Designing an antibody Fv against a bacterial MIP18 family-like protein

The target was a bacterial MIP18 family-like domain-containing protein: MAKKLTKKDVIDALYNVIDMEIGLDIVNLGFVYGIDIDDDNNVKVVMTLTTPGCPLVAPLQEDVANRLKEIGANDVQVELVWDPPWNPSMMSEEARKRLLGE

The starting Fv, with VH and VL each numbered sequentially, was: VH: QVQLVQSGAEVKKPGASVKVSCKGSGYTSDDYYNHWVRQAPGQRLEWIGEIYALVGRRKYNQKFKGRVTLTVDISASTAYMELSSLRSEDTAVYYCAREDGGFGLDIWGQGTLVTVSS VL: DVVMTQSPLSLPVTPGEPASISCRSSQSVQFGDGLNFLNWYLQKPGQSPQLLIYGASNRASGVPDRFSGSGSGTDFTLKISRVEAEDVGVYYCMQNLYLPPTFGQGTKVEIK

The predicted pose of the binder on its target:
């Protein structure tokens, strides 16, 4: 049957999840705070956004879930957290150049 | 209780390398930014770099580009900083730190004195 | 690099009196909706730094309410409403909006 997913497998898939408002993927943006995978390939992604109450939250959560199911995840839970608050130092260097000074 | 425990003091000659370890305990989350900061005697704190263990991403202060390598052994919960081509001005206390509760470096190791002398 | 400038560099205080430390950045450390990426640390003698304030004004866990931070953009202040003997040490401001994160020179607070 499907092989057990690793955190690397999940991260690789999450690079395809684009925040449409910003135009960058959620991994380069530093939105991914944690990943938990159980023995049945149920995946929990703990993530944040730049501000609470973004109207694009539901589409983004659905995209995360769909991408992970495509690689063999069983159930997918996306937990949004606001503590710690996101900050620009969590972005990759490339993302920082695009958003802060490019 | 989250703790960061660093390896012991080192005495090195110019041109050598040093590898400082930073072992985390008491907290099971592996999704932190591991930072390294140094303080030469009587000087301000100076950021060296960071590694984000979840994705293996590294950032370095350009001042140290080419001389510093940051790594993590996830199974041992241990971060490492290796600084090569040591000079006398590299004599400092080296700290590891994590961002574990917000924007700040809220968990610090005890520091590792590295002395570079001929 | 963003230059962080503290004033004063040495601050002798009498216990029970207030103290105030200024920090200025060479460029704004404010991002988005007014989030200020400015932290304050205390390094007590012989110890590692400890976080006091993050985001310019938020006290870190376990920090007494006599410590407060304020300011925005390029000008920030740390206040101690009533200095205690345990508050001696060197206070550093730090910005972490721009790479590399940078610290101020430090303000040595000591009992006179």
């Amino acid at each position: 049957m499907a092989k057990k997913l690793t955190k690397k497998d999940v991260i690789d898939a999450l690079y395809n999840v684009i925040d449409m408002e910003i135009g960058l993927d959620i991994v380069n943006l530093g939105f991914v705070y944690g990943i938990d995978i159980d023995d049945d390939n149920n995946v929990k992604v703990v993530m944040t956004l730049t501000t609470p109450g973004c109207p694009l939250v539901a589409p983004l959560q659905e995209d995360v879930a769909n991408r992970l199911k495509e690689i063999g995840a069983n159930d997918v839970q996306v937990e949004l957290v606001w503590d710690p608050p996101w900050n620009p130092s969590m972005m990759s260097e490339e993302a920082r150049k695009r958003l802060l000074g490019e | 209780q989250v703790q960061l425990v660093q390896s012991g003091a080192e005495v090195k000659k110019p041109g050598a390398s040093v590898k400082v370890s930073c072992k985390g305990s008491g907290y099971t989350s592996d999704d932190y930014y591991n930072h390294w900061v140094r303080q030469a005697p009587g000087q301000r704190l100076e950021w060296i770099g960071e590694i984000y263990a979840l994705v293996g991403r590294r950032k370095y202060n350009q001042k140290f580009k080419g001389r510093v390598t940051l790594t993590v052994d996830i199974s041992a919960s241990t971060a490492y900083m290796e600084l090569s081509s040591l000079r006398s001005e590299d004599t400092a206390v080296y700290y590891c730190a994590r961002e574990d509760g917000g924007f700040g470096l809220d968990i610090w190791g005890q520091g590792t004195l590295v002395t570079v002398s001929s | 690099d963003v230059v962080m400038t503290q004033s004063p560099l040495s601050l002798p205080v009498t216990p029970g009196e207030p103290a105030s430390i200024s920090c200025r950045s060479s460029q704004s450390v404010q991002f988005g909706d007014g989030l200020n990426f400015l932290n304050w640390y205390l390094q007590k003698p012989g110890q590692s730094p400890q976080l006091l304030i993050y985001g310019a004004s938020n006290r870190a866990s376990g920090v007494p309410d006599r410590f407060s931070g304020s300011g925005s953009g390029t000008d920030f202040t740390l206040k101690i409403s009533r200095v205690e003997a345990e508050d001696v040490g060197v206070y550093y401001c730090m910005q972490n909006l721009y790479l590399p994160p940078t610290f101020g020179q430090g303000t040595k607070v000591e009992i006179k």

Every structure and effect on binding here was computed, so each is a plausible guess rather than a measurement.

Step 1. VH Tyr52Arg and Arg57Glu in CDR-H2, together with VL Leu35Tyr in CDR-L1, were predicted to strengthen binding greatly. The starting Fv had no reliable placement on the target. Now VH Arg52 hydrogen-bonded to the backbone of target Val32, VH Glu57 lay against target Ser92 and bonded to the Glu93 backbone, and VL Tyr35 rested on target Pro85. No single swap could be credited, and all three entered the baseline.

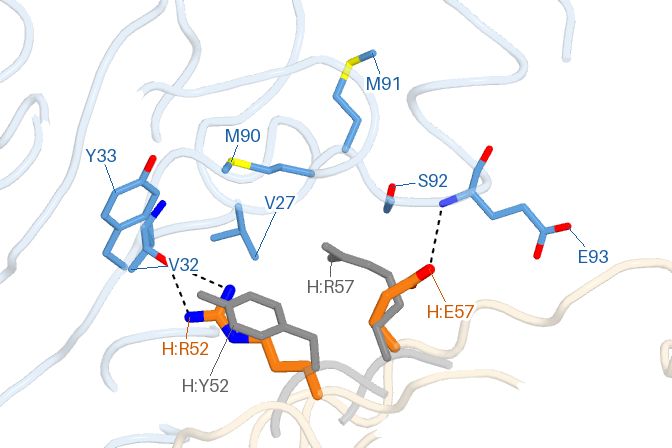
VH Arg57Glu and Tyr52Arg near target Val32, Ser92 and Glu93, with old side chains gray, new ones orange and target residues blue. Throughout, dashed lines are the polar contacts of just the one model drawn; the discussion ignores those that don't recur across predictions.

Step 2. With VH Phe103His, VL Phe31Ile and VL Leu99Gln, predicted affinity decreased sharply. In CDR-H3, His103 stayed against target Pro84 and added a hydrogen bond to Asp83. But VL residue 31 lost target Trp86 and Pro88, and VL residue 99 lost target Ser89. The lost packing may have outweighed the new bond.

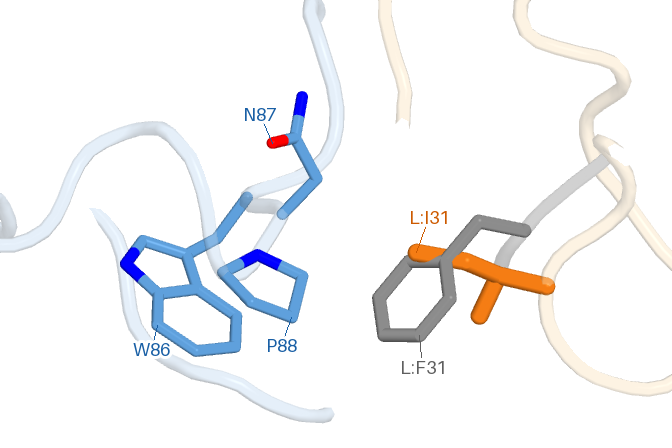
VL Phe31Ile beside target Trp86, Asn87 and Pro88.

Step 3. VH Ser29Glu, Asp30Glu and Lys59Glu had a strongly negative predicted effect, leaving no dependable pose. In the baseline, VH Ser29 and Asp30 held target Lys7 by a hydrogen bond and a salt bridge, while VH Lys59 bonded to the backbone of target Ser89 and Met91. Glutamate might seem a better neighbor for nearby target Arg96, but it cannot donate hydrogen bonds as lysine does.

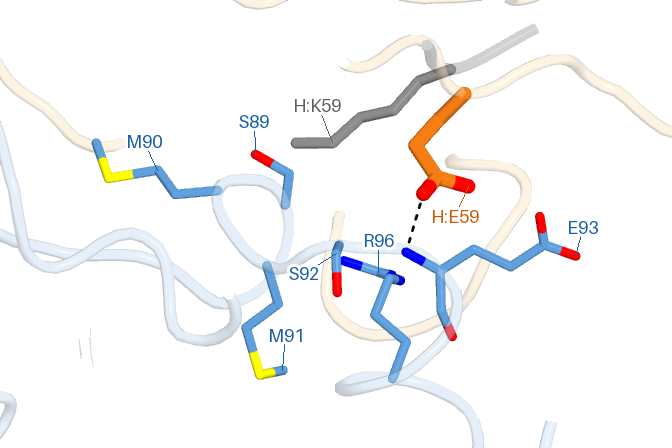
VH Lys59Glu with target Ser89, Met91 and Arg96.

Step 4. The modelled interaction got much weaker with VH Val55Met and Gly102Val. Met55 kept target Ile11 and also reached Val27, but VH residue 102 lost its light touch on target Pro84, and VL Leu99 left target Ser89. Perhaps CDR-H3 needed glycine's small size, though neither swap was tested alone.

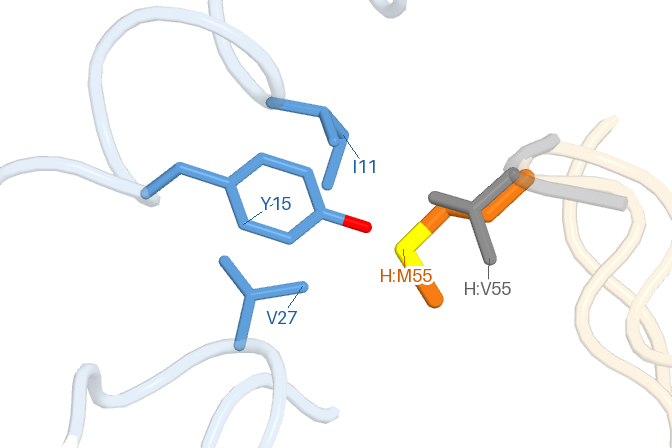
VH Val55Met near target Ile11, Tyr15 and Val27.

Step 5. VL Gly34Arg, in CDR-L1, was predicted to destabilize the complex. Neither residue made a lasting contact with the target, yet the pose shifted and VL Leu99 came away from target Ser89. Contacts at the swapped position did not explain the result.

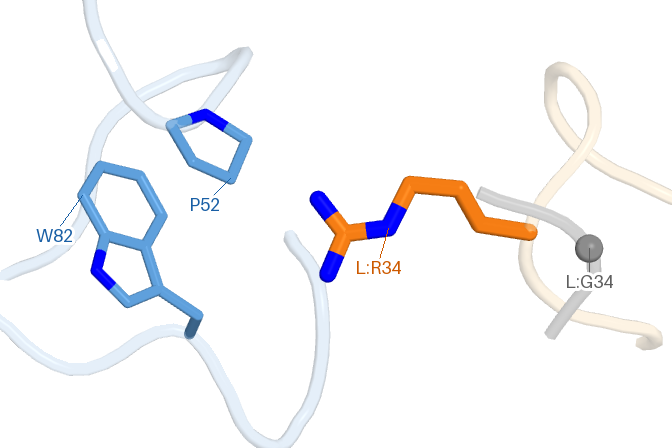
VL Gly34Arg with target Pro52 and Trp82.

Step 6. For VH Asp100Phe, in CDR-H3, the predicted effect was negative. The aspartate had no stable partner on the target, whereas the ring lay against target Tyr33 and Pro84. That packing came with a different pose, which presumably fitted less well overall.

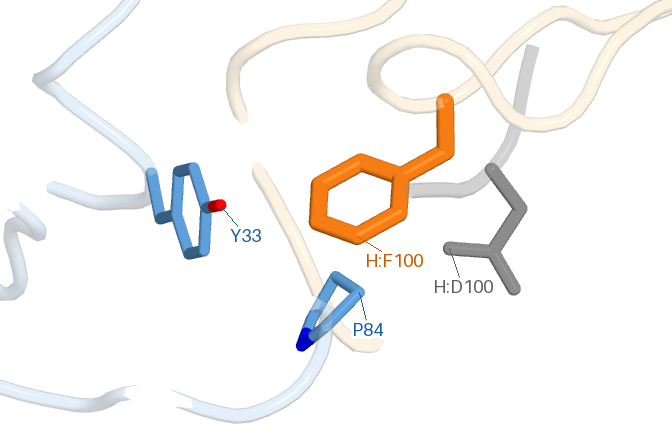
VH Asp100Phe near target Tyr33 and Pro84, with the old binder laid onto the new pose.

Step 7. VH Arg52Leu was predicted to weaken binding severely, and the Fv no longer settled convincingly on the target. Leucine's side chain cannot replace arginine's hydrogen bond to the backbone of target Val32, which suggested that this bond helped anchor CDR-H2.

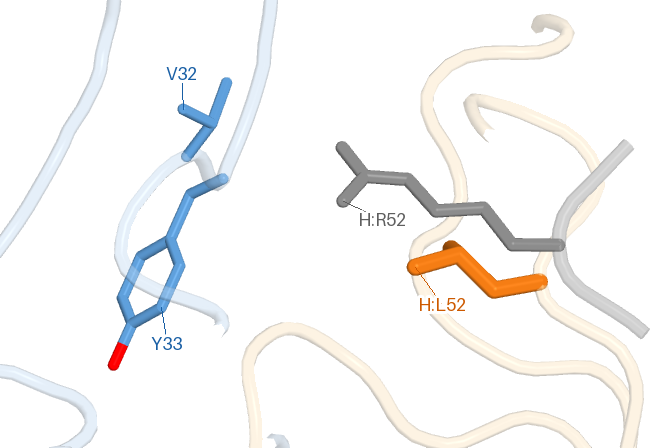
VH Arg52Leu beside target Val32 and Tyr33.

Step 8. After VH Leu54Met, in CDR-H2, predicted affinity decreased. Leucine had touched target Lys7 and Ile11, but methionine kept only Ile11, and VH Glu57 lost its bond to the target Glu93 backbone. The branched side chain may have seated the loop better. The baseline remained the step 1 design.

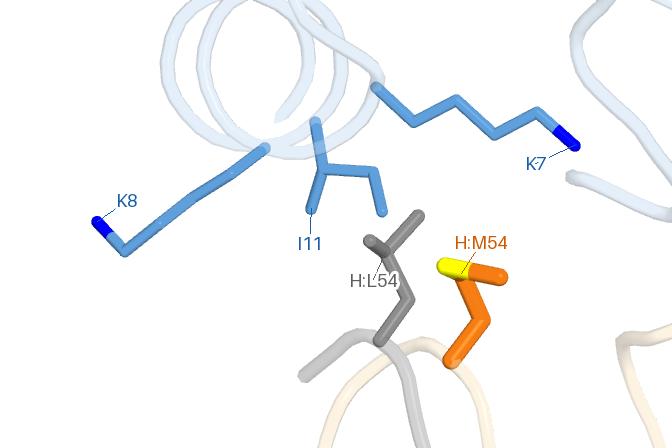
VH Leu54Met with target Lys7, Lys8 and Ile11.

Step 9. VL Phe37Leu, in CDR-L1, made the modelled interaction much stronger and was carried forward. Phenylalanine had sat on target Pro85 and Asn87; leucine, in a shifted pose, met Pro88 and Ser89. VH Asp31 now touched target Tyr33, and VH Tyr33 lay against target Met90 and bonded to its backbone. In exchange, VH Leu54 lost target Lys7, VH Lys59 its bond to target Ser89, and VL Phe31 its contact with target Trp86. The smaller side chain probably let the whole Fv settle differently.

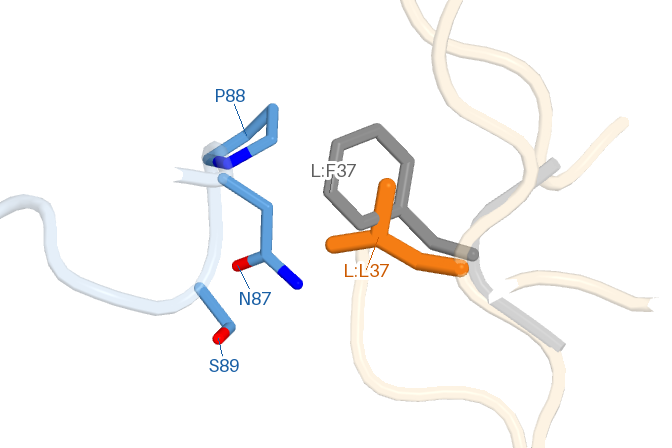
VL Phe37Leu near target Asn87, Pro88 and Ser89, with the old binder laid onto the new pose.

Step 10. Against this baseline, VL Phe31His was predicted to weaken binding. Phenylalanine now covered target Pro88, Leu99 and Leu100, while histidine retained only Pro88. VL Tyr35 also lost target Trp86 and Pro88. A smaller, more polar ring apparently suited this hydrophobic patch less well.

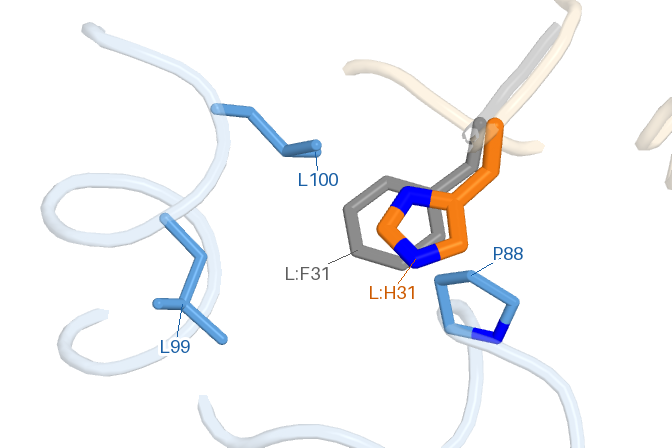
VL Phe31His beside target Pro88, Leu99 and Leu100.

Step 11. Pairing VH Asp100Asn with Gly102Phe brought a large decrease in predicted affinity. Phe102 contacted target Pro85 and Asn87, but glycine's backbone-to-backbone hydrogen bond with Pro85 was gone, and VH residues 100 and 103 both lost target Pro84. The added bulk may have pushed CDR-H3 out of register.

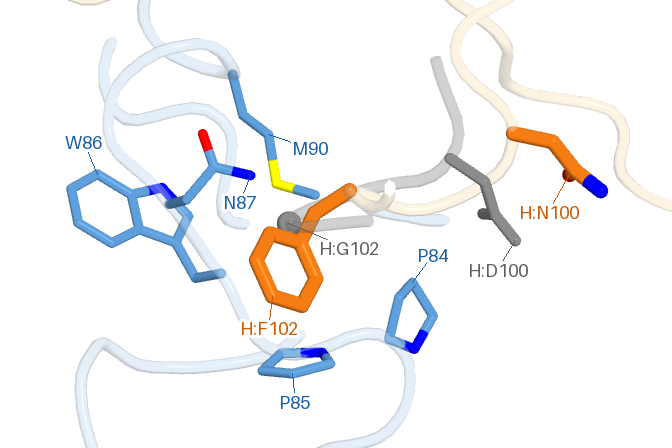
VH Gly102Phe and Asp100Asn with target Pro84, Pro85 and Asn87.

Step 12. VL Tyr35Glu was predicted to destabilize the complex greatly. Tyrosine had spread across target Trp86, Asn87 and Pro88, whereas glutamate ended up against target Lys7 in a different pose. A charged side chain was probably a poor substitute for a broad ring along that loop.

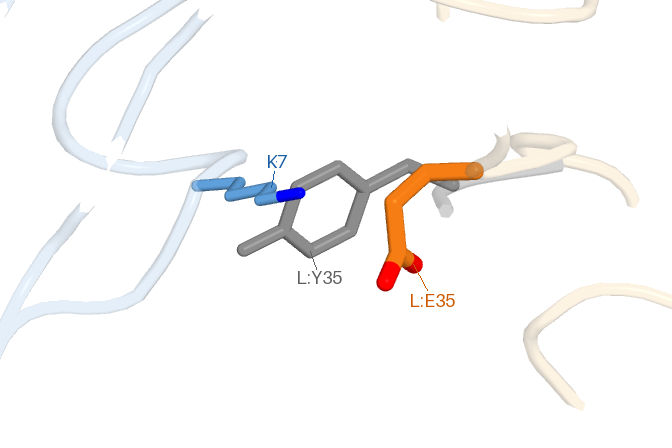
VL Tyr35Glu near target Lys7, with the old binder laid onto the new pose.

Step 13. With VH Asp100Phe and Phe103Lys, predicted affinity increased, and both swaps joined the baseline. Lys103 preserved the packing against target Pro84 and Pro85 and added a salt bridge to Asp83. Phe100 only grazed target Pro84, where aspartate had rested. VH Asp31 lost target Tyr33, and VH Glu99 its hydrogen bond to target Ser89. The salt bridge was a plausible source of the gain, but Lys103 was never tried alone, and Phe100 alone only on an earlier baseline.

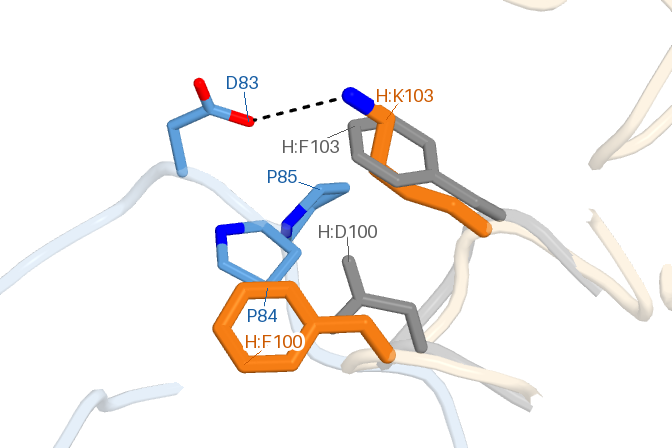
VH Phe103Lys and Asp100Phe beside target Asp83, Pro84 and Pro85.

Step 14. The modelled interaction got weaker with VH Arg52Thr. Arginine had bonded to the backbone of target Val27 and Val32, and threonine, presumably too short, made no persistent contact. VH Val55 moved from target Ile11 to Val27. The VH Asp31 and Glu99 contacts lost in step 13 returned, but did not compensate.

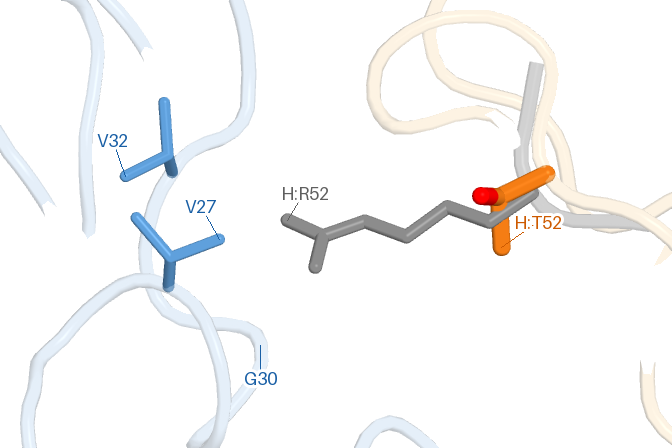
VH Arg52Thr with target Val27, Gly30 and Val32.

Step 15. VH Lys59His had a large negative predicted effect. Histidine hydrogen-bonded to target Glu93 and removed the like-charge pairing with Arg96, but gave up lysine's hold on the target's Met91 backbone and Ser92. VH Asp30 gained contacts along target Tyr33 to Ile35, while VH Arg52 lost target Val32, VH Val55 lost target Ile11, and VL Asn96 lost target Ser89. Lysine's reach seemed to matter more than the nearby repulsion.

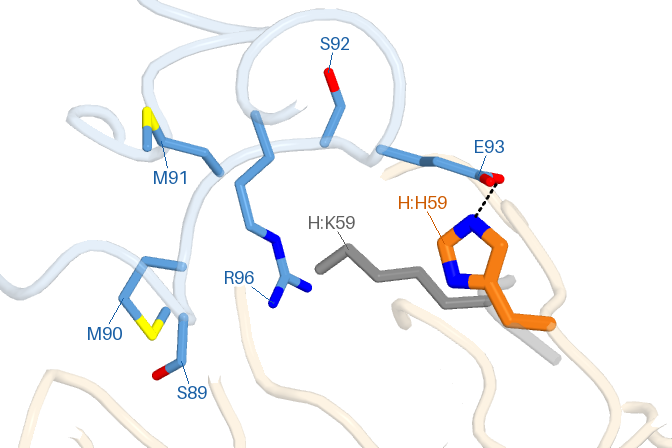
VH Lys59His near target Met91, Ser92, Glu93 and Arg96.

Step 16. Combining VH Leu54Gly with VL Leu37Phe was predicted to weaken binding drastically, and no trustworthy pose remained. VH Leu54 had rested on target Val32, and VL Leu37 on target Asn87 and Pro88. Removing one hydrophobic side chain and reversing step 9 could both have contributed.

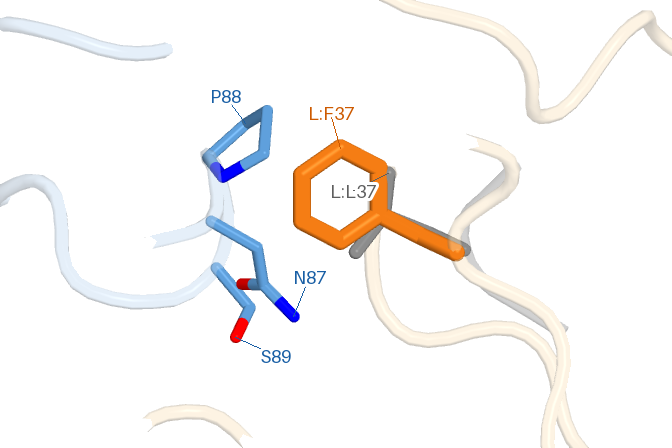
VL Leu37Phe near target Asn87, Pro88 and Ser89, with the variant laid onto the earlier design's pose.

Step 17. VH Gly101Lys and VL Phe31Val made the modelled interaction far weaker. Gly101 had brushed target Tyr33, Pro84, Pro85 and Met90, whereas lysine met only Pro84. Val31 kept target Pro88 but missed Leu99 and Leu100. VH Gly102 and Lys103 also lost their hold on target Pro85, and VL Tyr35 left target Trp86. Crowding in CDR-H3, lost coverage by CDR-L1, or both may have been responsible.

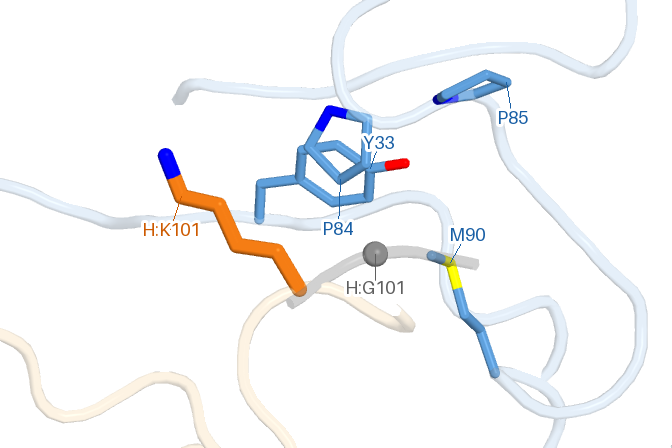
VH Gly101Lys with target Tyr33, Pro84, Pro85 and Met90.

The best design was the baseline from step 13, with a confidently modelled interface and far higher predicted affinity than the start. It carried VH Tyr52Arg, Arg57Glu, Asp100Phe and Phe103Lys, with VL Leu35Tyr and Phe37Leu.

Its sequence was: VH: QVQLVQSGAEVKKPGASVKVSCKGSGYTSDDYYNHWVRQAPGQRLEWIGEIRALVGERKYNQKFKGRVTLTVDISASTAYMELSSLRSEDTAVYYCAREFGGKGLDIWGQGTLVTVSS VL: DVVMTQSPLSLPVTPGEPASISCRSSQSVQFGDGYNLLNWYLQKPGQSPQLLIYGASNRASGVPDRFSGSGSGTDFTLKISRVEAEDVGVYYCMQNLYLPPTFGQGTKVEIK

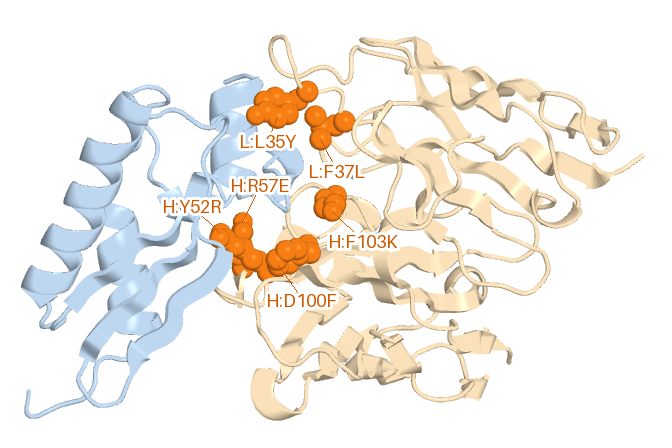
The whole final complex, with the target pale blue, the binder pale orange and side chains that differ from the start as orange spheres.

In CDR-H2, the predictions favored long polar side chains that reached the target's backbone: VH Arg52 at target Val27 and Val32, VH Glu57 at target Glu93, and VH Lys59 at target Met91. Beside them, the branched hydrophobic VH Leu54 and Val55 covered target Val32 and Ile11. From CDR-H1, Asp30 paired with target Lys7, and VH Tyr33 held target Met90.

Along the target loop from Asp83 to Pro88, the favored design kept glycines at VH 101 and 102 and placed VH Lys103 opposite the aspartate. CDR-L1 did best with aromatic Tyr35, a compact Leu37, and a hydrophobic Phe31 extending to target Leu99 and Leu100. VL residues 96 to 99 completed the interface around target Arg96 and Leu100.

The predictions argued against shortening VH 52 or 59, placing histidine at VL 31 or a charge at VL 34 or 35, and, on the evidence of combined swaps only, filling in the CDR-H3 glycines at 101 and 102. They seldom favored a new local contact that came at the expense of the backbone hydrogen bonds or the CDR-L1 packing.